Antibody replacements at a lysine-rich loop of an Fe-S oxidoreductase

A lysine set between a proline and another lysine marked this site on the target, an Fe-S oxidoreductase from Bacillaceae. It lay in a positively charged loop, next to strands that presented hydrophobic side chains. All structures described here were generated by a model, and all effects on binding were predicted from them rather than measured.

Target sequence: MQVIMDKESKRWIEAKGRELTVKILEAKACCAPGVQEVIAVPGKPKKTEYFNQVNYEDLSIYVQKPLSGKEKLTLKLSGFSILKSLSAKVE

Starting antibody Fv: VH: QVQLQESGAGLVKPSETLSLTCGVAGGSISSYSWSWIRQPPGKGLEWIGEINKNGNTDYNPSLKSRVTISVDTSKSQFSLKLSSVTAADTAVYYCARYNPKSKYSTVLDYWGQGTLVTVSS VL: DIQMTQSPSILSASVGDRVTITCRASQSVFSALAWYQQKPGKAPTLVIYDATKLQSGVPSRFSGTESGTEFTLTISSLQPDDFATYYCQQGYFLPATFGQGTKLEIK

Modelled complex:
Amino acid sequence: MQVIMDKESKRWIEAKGRELTVKILEAKACCAPGVQEVIAVPGKPKKTEYFNQVNYEDLSIYVQKPLSGKEKLTLKLSGFSILKSLSAKVE
Amino acid sequence: QVQLQESGAGLVKPSETLSLTCGVAGGSISSYSWSWIRQPPGKGLEWIGEINKNGNTDYNPSLKSRVTISVDTSKSQFSLKLSSVTAADTAVYYCARYNPKSKYSTVLDYWGQGTLVTVSS
Amino acid sequence: DIQMTQSPSILSASVGDRVTITCRASQSVFSALAWYQQKPGKAPTLVIYDATKLQSGVPSRFSGTESGTEFTLTISSLQPDDFATYYCQQGYFLPATFGQGTKLEIK
């Protein structure tokens, strides 16, 4: 899996501890049946057996196994100041 | 019904190794994941680490260099070793089982009674 | 590490009261949240797992809720056996972390 991020996103992840969890977000109320969003949050998941570890430079990115068939993970920082968060797109 | 009991020395000298064993009765030790948790007197709970049913360990990063958790399936026991102890390691130590029904395996459904370990000269 | 902040630290209440204890995570831990009850000199016991699910053998007056990073434990009608210290715990991220505890005392 190819990981794509800009320097701003990388610096933000570094400041949060250089570990990132990428998982499918259950979309019960927000989306049509079968549509799933992907979320990226700081931290190492406790149940690492459900994730594949992808190294990007000095970062450890834990990608949920159902996403392992995807070719590209794009991470982009959005928001302002303390409201910044990563958006993730898997394709 | 699963029963857990901690055993080991209640007094350990500074710089030595704290060593505890958890005996497991009423269930198969190889079918579950197990944890050690500690609580300094009058304080909150701290997760030390775990050993899963595949024998893989994960430790609290704050203790990682000093902690070893292992399992002996023939004796139905798992153990904790914490090296280079100081007075800050004085606590009640609990062993516990992860609830297999939890979606996230986050939850400790059976706990031992706890054993106080004091680090003192 | 994920910080779990409980409020209040001490809660005084009477038998029959409805009480609510709050736990806030420093980031989303999804539904990977447990509540434990601990009486003096005893090991913790599991009350709620997966944020909202009642552990077997726990009275139905206990309930849990989840909204974003905020979790609550509610006791609908406080009984004498319920006076204890309560801890929340997240387990989605390594290391597992506990809240600092809420002591529920008789008024």

Residues are numbered sequentially along each chain, and VH or VL identifies those of the antibody. In the starting model, that lysine, target Lys46, formed a salt bridge with VH Glu50 and lay against VH Tyr98. CDR-L3 ran along the target loop, while CDR-L1 reached the strands. Each trial made one replacement in the current lead, initially the starting design, and was compared with it.

Trial 1 changed VL Phe30 to Ile, and predicted affinity fell sharply. The CDR-L1 phenylalanine had rested on target Lys23, Ile39 and Val41, whereas the variant could not be placed with confidence. A smaller, branched side chain probably could not cover this strand surface as the flat ring had.

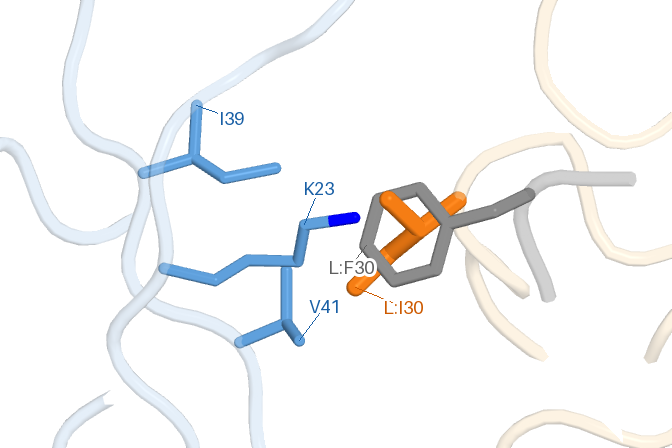
VL Phe30 to Ile, with the old side chain in gray, the new one in orange, and target Lys23, Ile39 and Val41 in blue. In every panel, a dashed line is a polar contact in that particular model; a bond that most other predictions lack is treated as absent in the text.

In trial 2, VH Glu50 to Gln was computed to be strongly unfavorable. The CDR-H2 glutamate had paired with target Lys46, and no reliable binding arrangement emerged with glutamine. Because the amide is similar in size but neutral, loss of the negative charge was the likely cause.

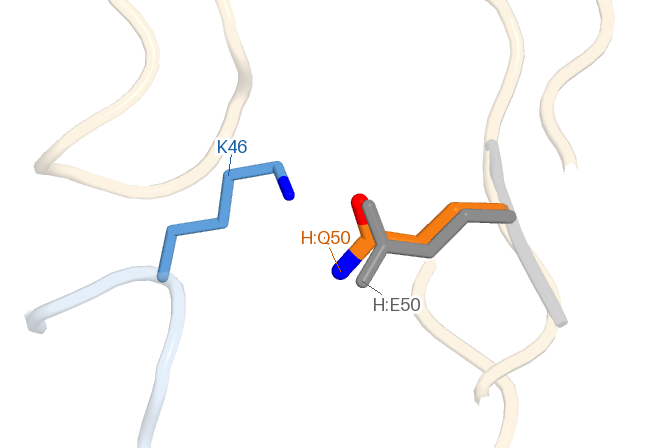
VH Glu50 to Gln beside target Lys46, with the variant laid onto the earlier design's pose.

Trial 3 changed VL Leu94 to Tyr, and the modelled interface improved greatly. At this CDR-L3 position, both residues made a main-chain hydrogen bond with the backbone of target Lys44 and lay against target Lys44 and Lys46. An aromatic face can suit lysine side chains, but the unchanged contacts did not explain the gain. This variant became the current lead.

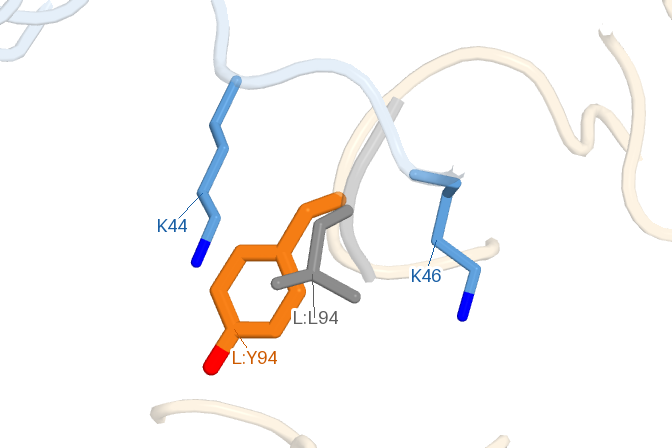
VL Leu94 to Tyr, shown with target Lys44 and Lys46.

VH Ser102 to Gly, in trial 4, was predicted to be harmful. The backbone hydrogen bond from this CDR-H3 position to target Lys47 survived, but neighboring VH Lys103 lost its contact with target Tyr50. Glycine's greater flexibility may have loosened the antibody loop, and serine was retained.

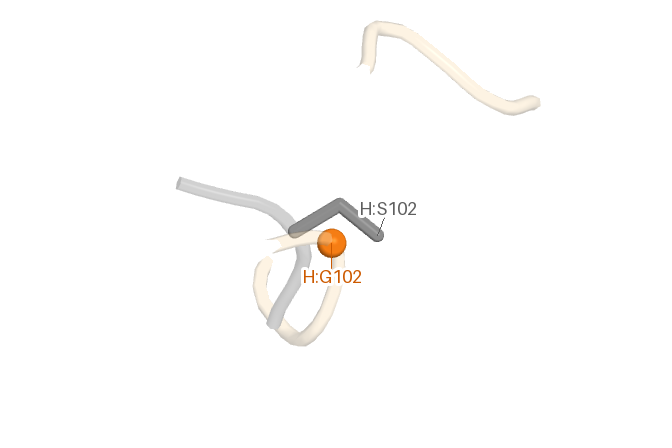
VH Ser102 to Gly, with no target residue near enough to be drawn.

With VH Lys103 to Arg in trial 5, the modelled interface deteriorated markedly. Arginine preserved the backbone hydrogen bond to target Lys47 but did not rest on target Tyr50 as lysine had. Positive charge alone was evidently insufficient, and lysine's slimmer end may have fitted better beside the ring.

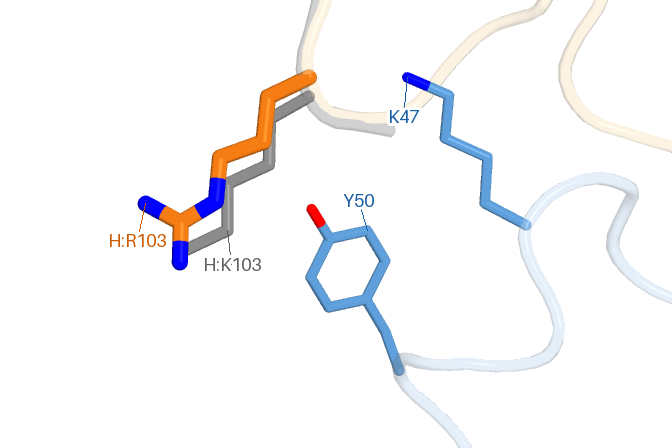
VH Lys103 to Arg near target Lys47 and Tyr50.

Trial 6, VL Tyr92 to Val, was expected to hurt considerably. The CDR-L3 tyrosine had leaned on target Lys23 while its backbone hydrogen-bonded to that of target Lys46. With valine, the antibody's placement was uncertain. The short, branched side chain may have both failed to reach the strand and disturbed the backbone pairing.

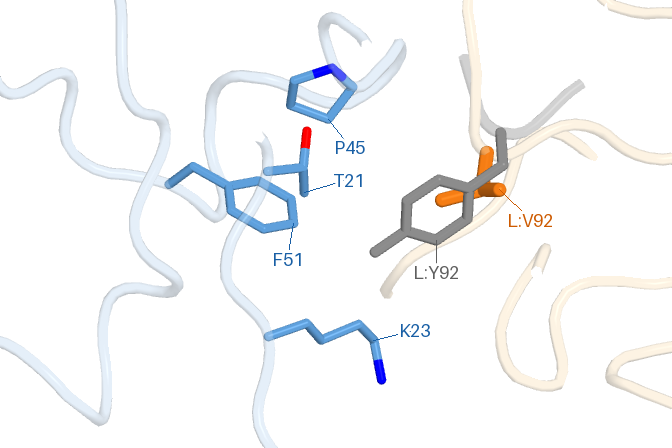
VL Tyr92 to Val among target Thr21, Lys23, Pro45 and Phe51.

Trial 7 changed VL Phe30 to Leu and was computed to be highly unfavorable. The ring's packing against target Lys23, Ile39 and Val41 gave way to a complex too uncertain to interpret. Together with the isoleucine result, this suggested that the patch needed the breadth of an aromatic ring as well as hydrophobicity.

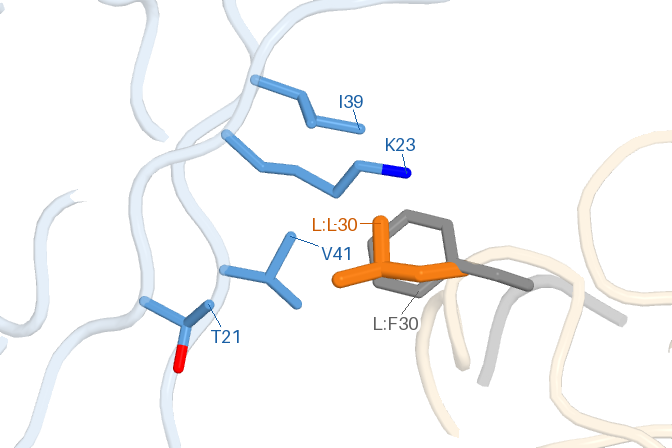
VL Phe30 to Leu, shown with target Thr21, Lys23, Ile39 and Val41.

After VL Phe93 to Asp in trial 8, predicted affinity fell steeply. This CDR-L3 phenylalanine had covered target Val41 and Gly43, where the strand led into the loop, and the variant had no dependable binding mode. Aspartate probably removed useful nonpolar surface while introducing a charge that would be costly to bury.

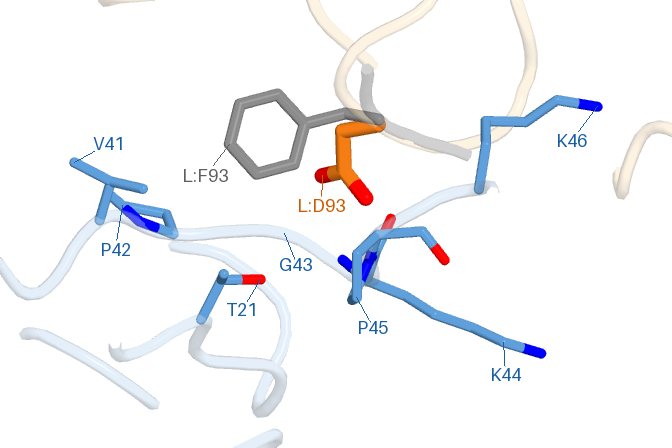
VL Phe93 to Asp, with the variant laid onto the earlier design's pose beside target Thr21 and Val41 through Lys46.

In trial 9, VH Asp58 to Asn was predicted to be very harmful. The CDR-H2 aspartate had only grazed target Lys44. The variant sat differently on the target, with asparagine just brushing target Lys16, Pro42 and Gly43. Charges attract over a distance, so the acid may have helped orient the antibody even without close contact.

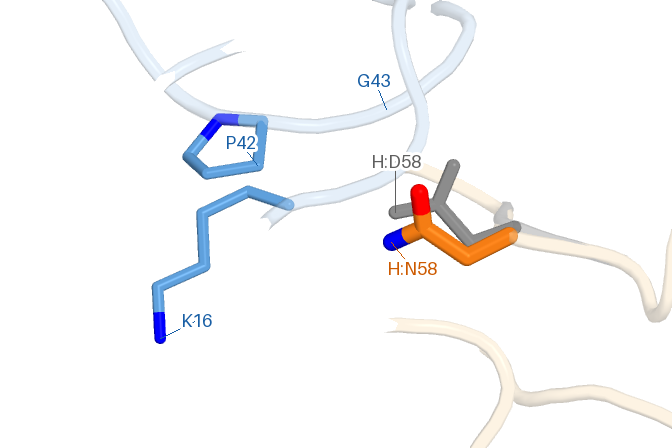
VH Asp58 to Asn near target Lys16, Pro42 and Gly43, with the old antibody laid onto the new pose.

Trial 10 changed VH Thr106 to Val, and the modelled interface deteriorated substantially. Either residue at this CDR-H3 position lay against target Lys46 and Lys47, so the contacts offered no explanation. Valine has a methyl in place of threonine's hydroxyl, which may have been less suitable in such charged surroundings.

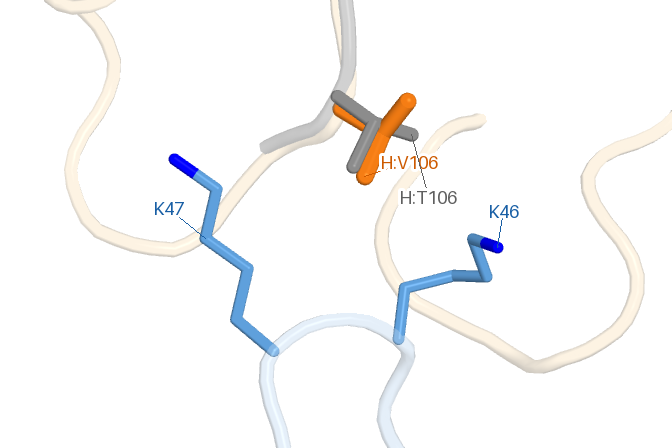
VH Thr106 to Val beside target Lys46 and Lys47.

VH Lys103 to Glu, in trial 11, was expected to hurt badly. Like arginine, glutamate kept the backbone hydrogen bond to target Lys47 and lost the packing against target Tyr50. That shared loss with opposite charges pointed to side-chain fit, and the target's many lysines did not make an acid useful here.

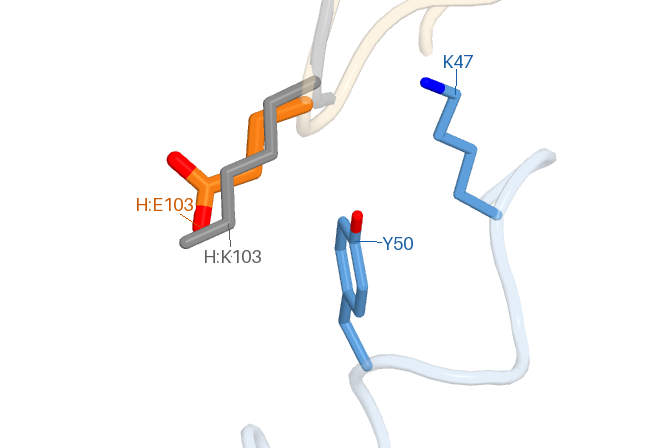
VH Lys103 to Glu near target Lys47 and Tyr50.

In trial 12, VL Ala96 to Asp was computed to be favorable. The CDR-L3 alanine had scarcely reached target Lys46, whereas aspartate lay against it and formed a salt bridge. Joining VH Glu50, the new acid probably complemented the lysine's charge more fully. The variant, carrying VL Tyr94 and VL Asp96, became the current lead.

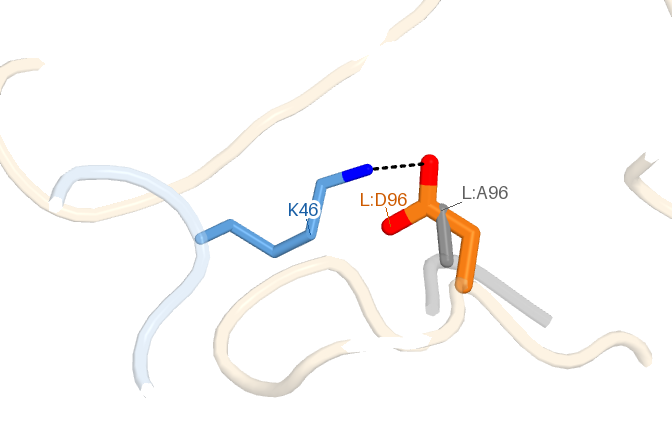
VL Ala96 to Asp beside target Lys46.

Trial 13 changed VH Thr106 to Arg, and predicted affinity fell a long way. Contact with target Lys46 persisted, but VH Lys103 came away from target Tyr50, and VL Phe93 lost a contact it made with target Thr21 in the current lead. The long, positive side chain may have been crowded or repelled among the target's lysines. Taken with the valine result, this suggested a preference for a small, polar residue.

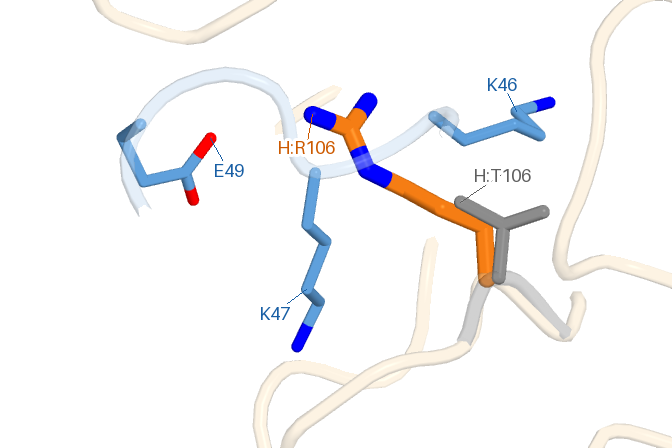
VH Thr106 to Arg, shown with target Lys46, Lys47 and Glu49.

In trial 14, VL Asp96 to Gly was predicted to be severely harmful. The salt bridge and packing with target Lys46 dwindled to a glancing touch. Both alanine and glycine had now fared worse than aspartate, supporting a role for the carboxylate, although glycine may also have made CDR-L3 more mobile.

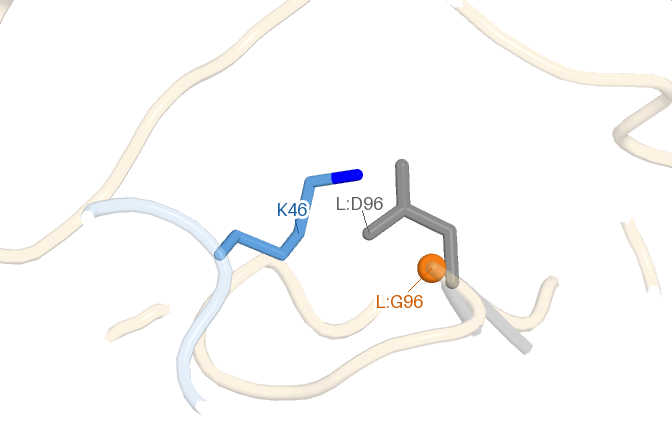
VL Asp96 to Gly beside target Lys46.

Trial 15, VH Asp58 to Tyr, was computed to be very unfavorable. In the current lead, the aspartate formed a salt bridge with target Lys44, which tyrosine hardly reached. VH Lys103 also lost its backbone hydrogen bond to target Lys47. A new hydrogen bond from VH Thr106 to target Lys46 and new packing of VL Tyr94 against target Pro45 did not compensate. As with asparagine, the missing charge was a plausible cause.

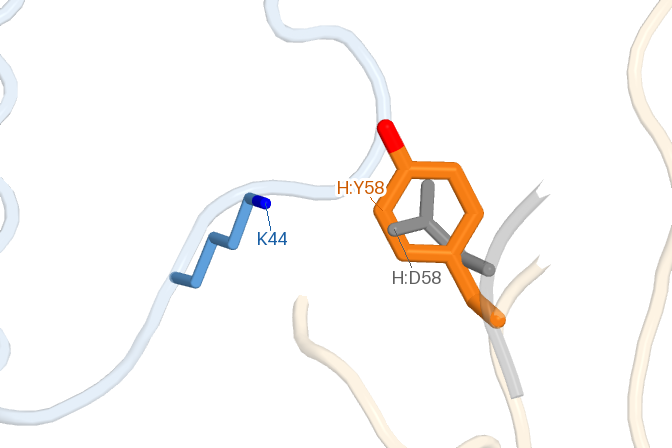
VH Asp58 to Tyr near target Lys44.

Trial 16 changed VL Tyr94 to Leu, and predicted affinity stayed about level. Leucine kept the backbone pairing and packing with target Lys44 and added contact with target Lys46, to which VH Thr106 gained a hydrogen bond. Tyrosine's large advantage in trial 3 therefore seemed to depend on context, perhaps fading once VL Asp96 engaged that lysine. The current lead retained tyrosine.

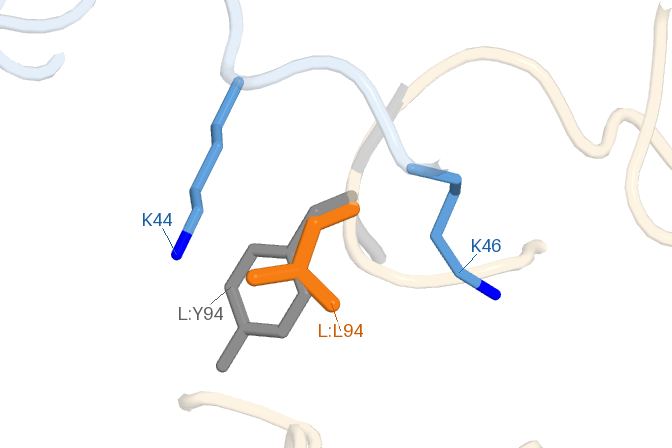
VL Tyr94 to Leu, shown with target Lys44 and Lys46.

With VL Tyr94 to Pro in trial 17, the modelled interface deteriorated severely. Tyrosine had lain against target Lys44 and hydrogen-bonded to its backbone, but the variant yielded no trustworthy placement. Proline lacks an amide hydrogen and restricts the main chain, so it probably disrupted the pairing that both leucine and tyrosine allowed.

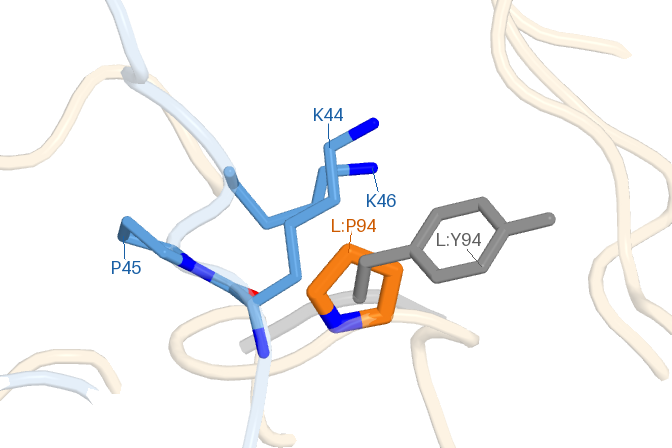
VL Tyr94 to Pro near target Lys44, Pro45 and Lys46, with the variant laid onto the earlier design's pose.

The best design overall came from trial 12 and combined VL Leu94 to Tyr with VL Ala96 to Asp. Its predicted affinity was far above that of the starting design, and its interface was modelled with confidence.

Final antibody Fv: VH: QVQLQESGAGLVKPSETLSLTCGVAGGSISSYSWSWIRQPPGKGLEWIGEINKNGNTDYNPSLKSRVTISVDTSKSQFSLKLSSVTAADTAVYYCARYNPKSKYSTVLDYWGQGTLVTVSS VL: DIQMTQSPSILSASVGDRVTITCRASQSVFSALAWYQQKPGKAPTLVIYDATKLQSGVPSRFSGTESGTEFTLTISSLQPDDFATYYCQQGYFYPDTFGQGTKLEIK

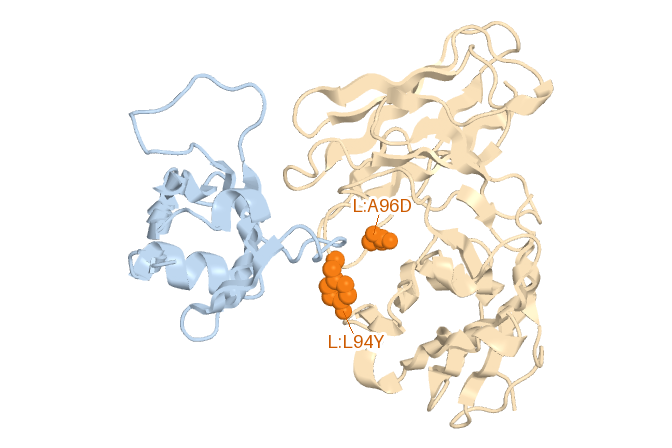
The whole final complex, with the target in pale blue, the antibody in pale orange, and the changed side chains, VL Tyr94 and VL Asp96, as orange spheres.

For this target, the predictions favored acids placed directly opposite the loop's lysines: VH Glu50 and VL Asp96 at target Lys46, and VH Asp58 at target Lys44. Target Lys46 was further held by a hydrogen bond from VH Tyr98 and by the small, polar VH Thr106. Over the strands, the predictions favored aromatic rings, with VL Phe30 on target Lys23, Ile39 and Val41, VL Tyr92 on target Lys23, and VL Phe93 on target Thr21, Val41 and the adjoining Gly43.

The preferred models also relied on backbone hydrogen bonds, from VL Tyr92 and VL Tyr94 to target Lys46 and Lys44 respectively, and from VH Ser102, Lys103 and Ser105 to target Lys47. VH Lys103 and Tyr104 supplied the packing against target Tyr50. With VL Asp96 present, tyrosine and leucine served about equally at VL position 94.

The predictions argued against neutralizing those acids, trading the strand-facing rings for smaller side chains, or putting glycine at VH position 102 or proline at VL position 94. They also disfavored arginine or glutamate in place of VH Lys103, and valine or arginine in place of VH Thr106, where even conservative replacements were expected to hurt.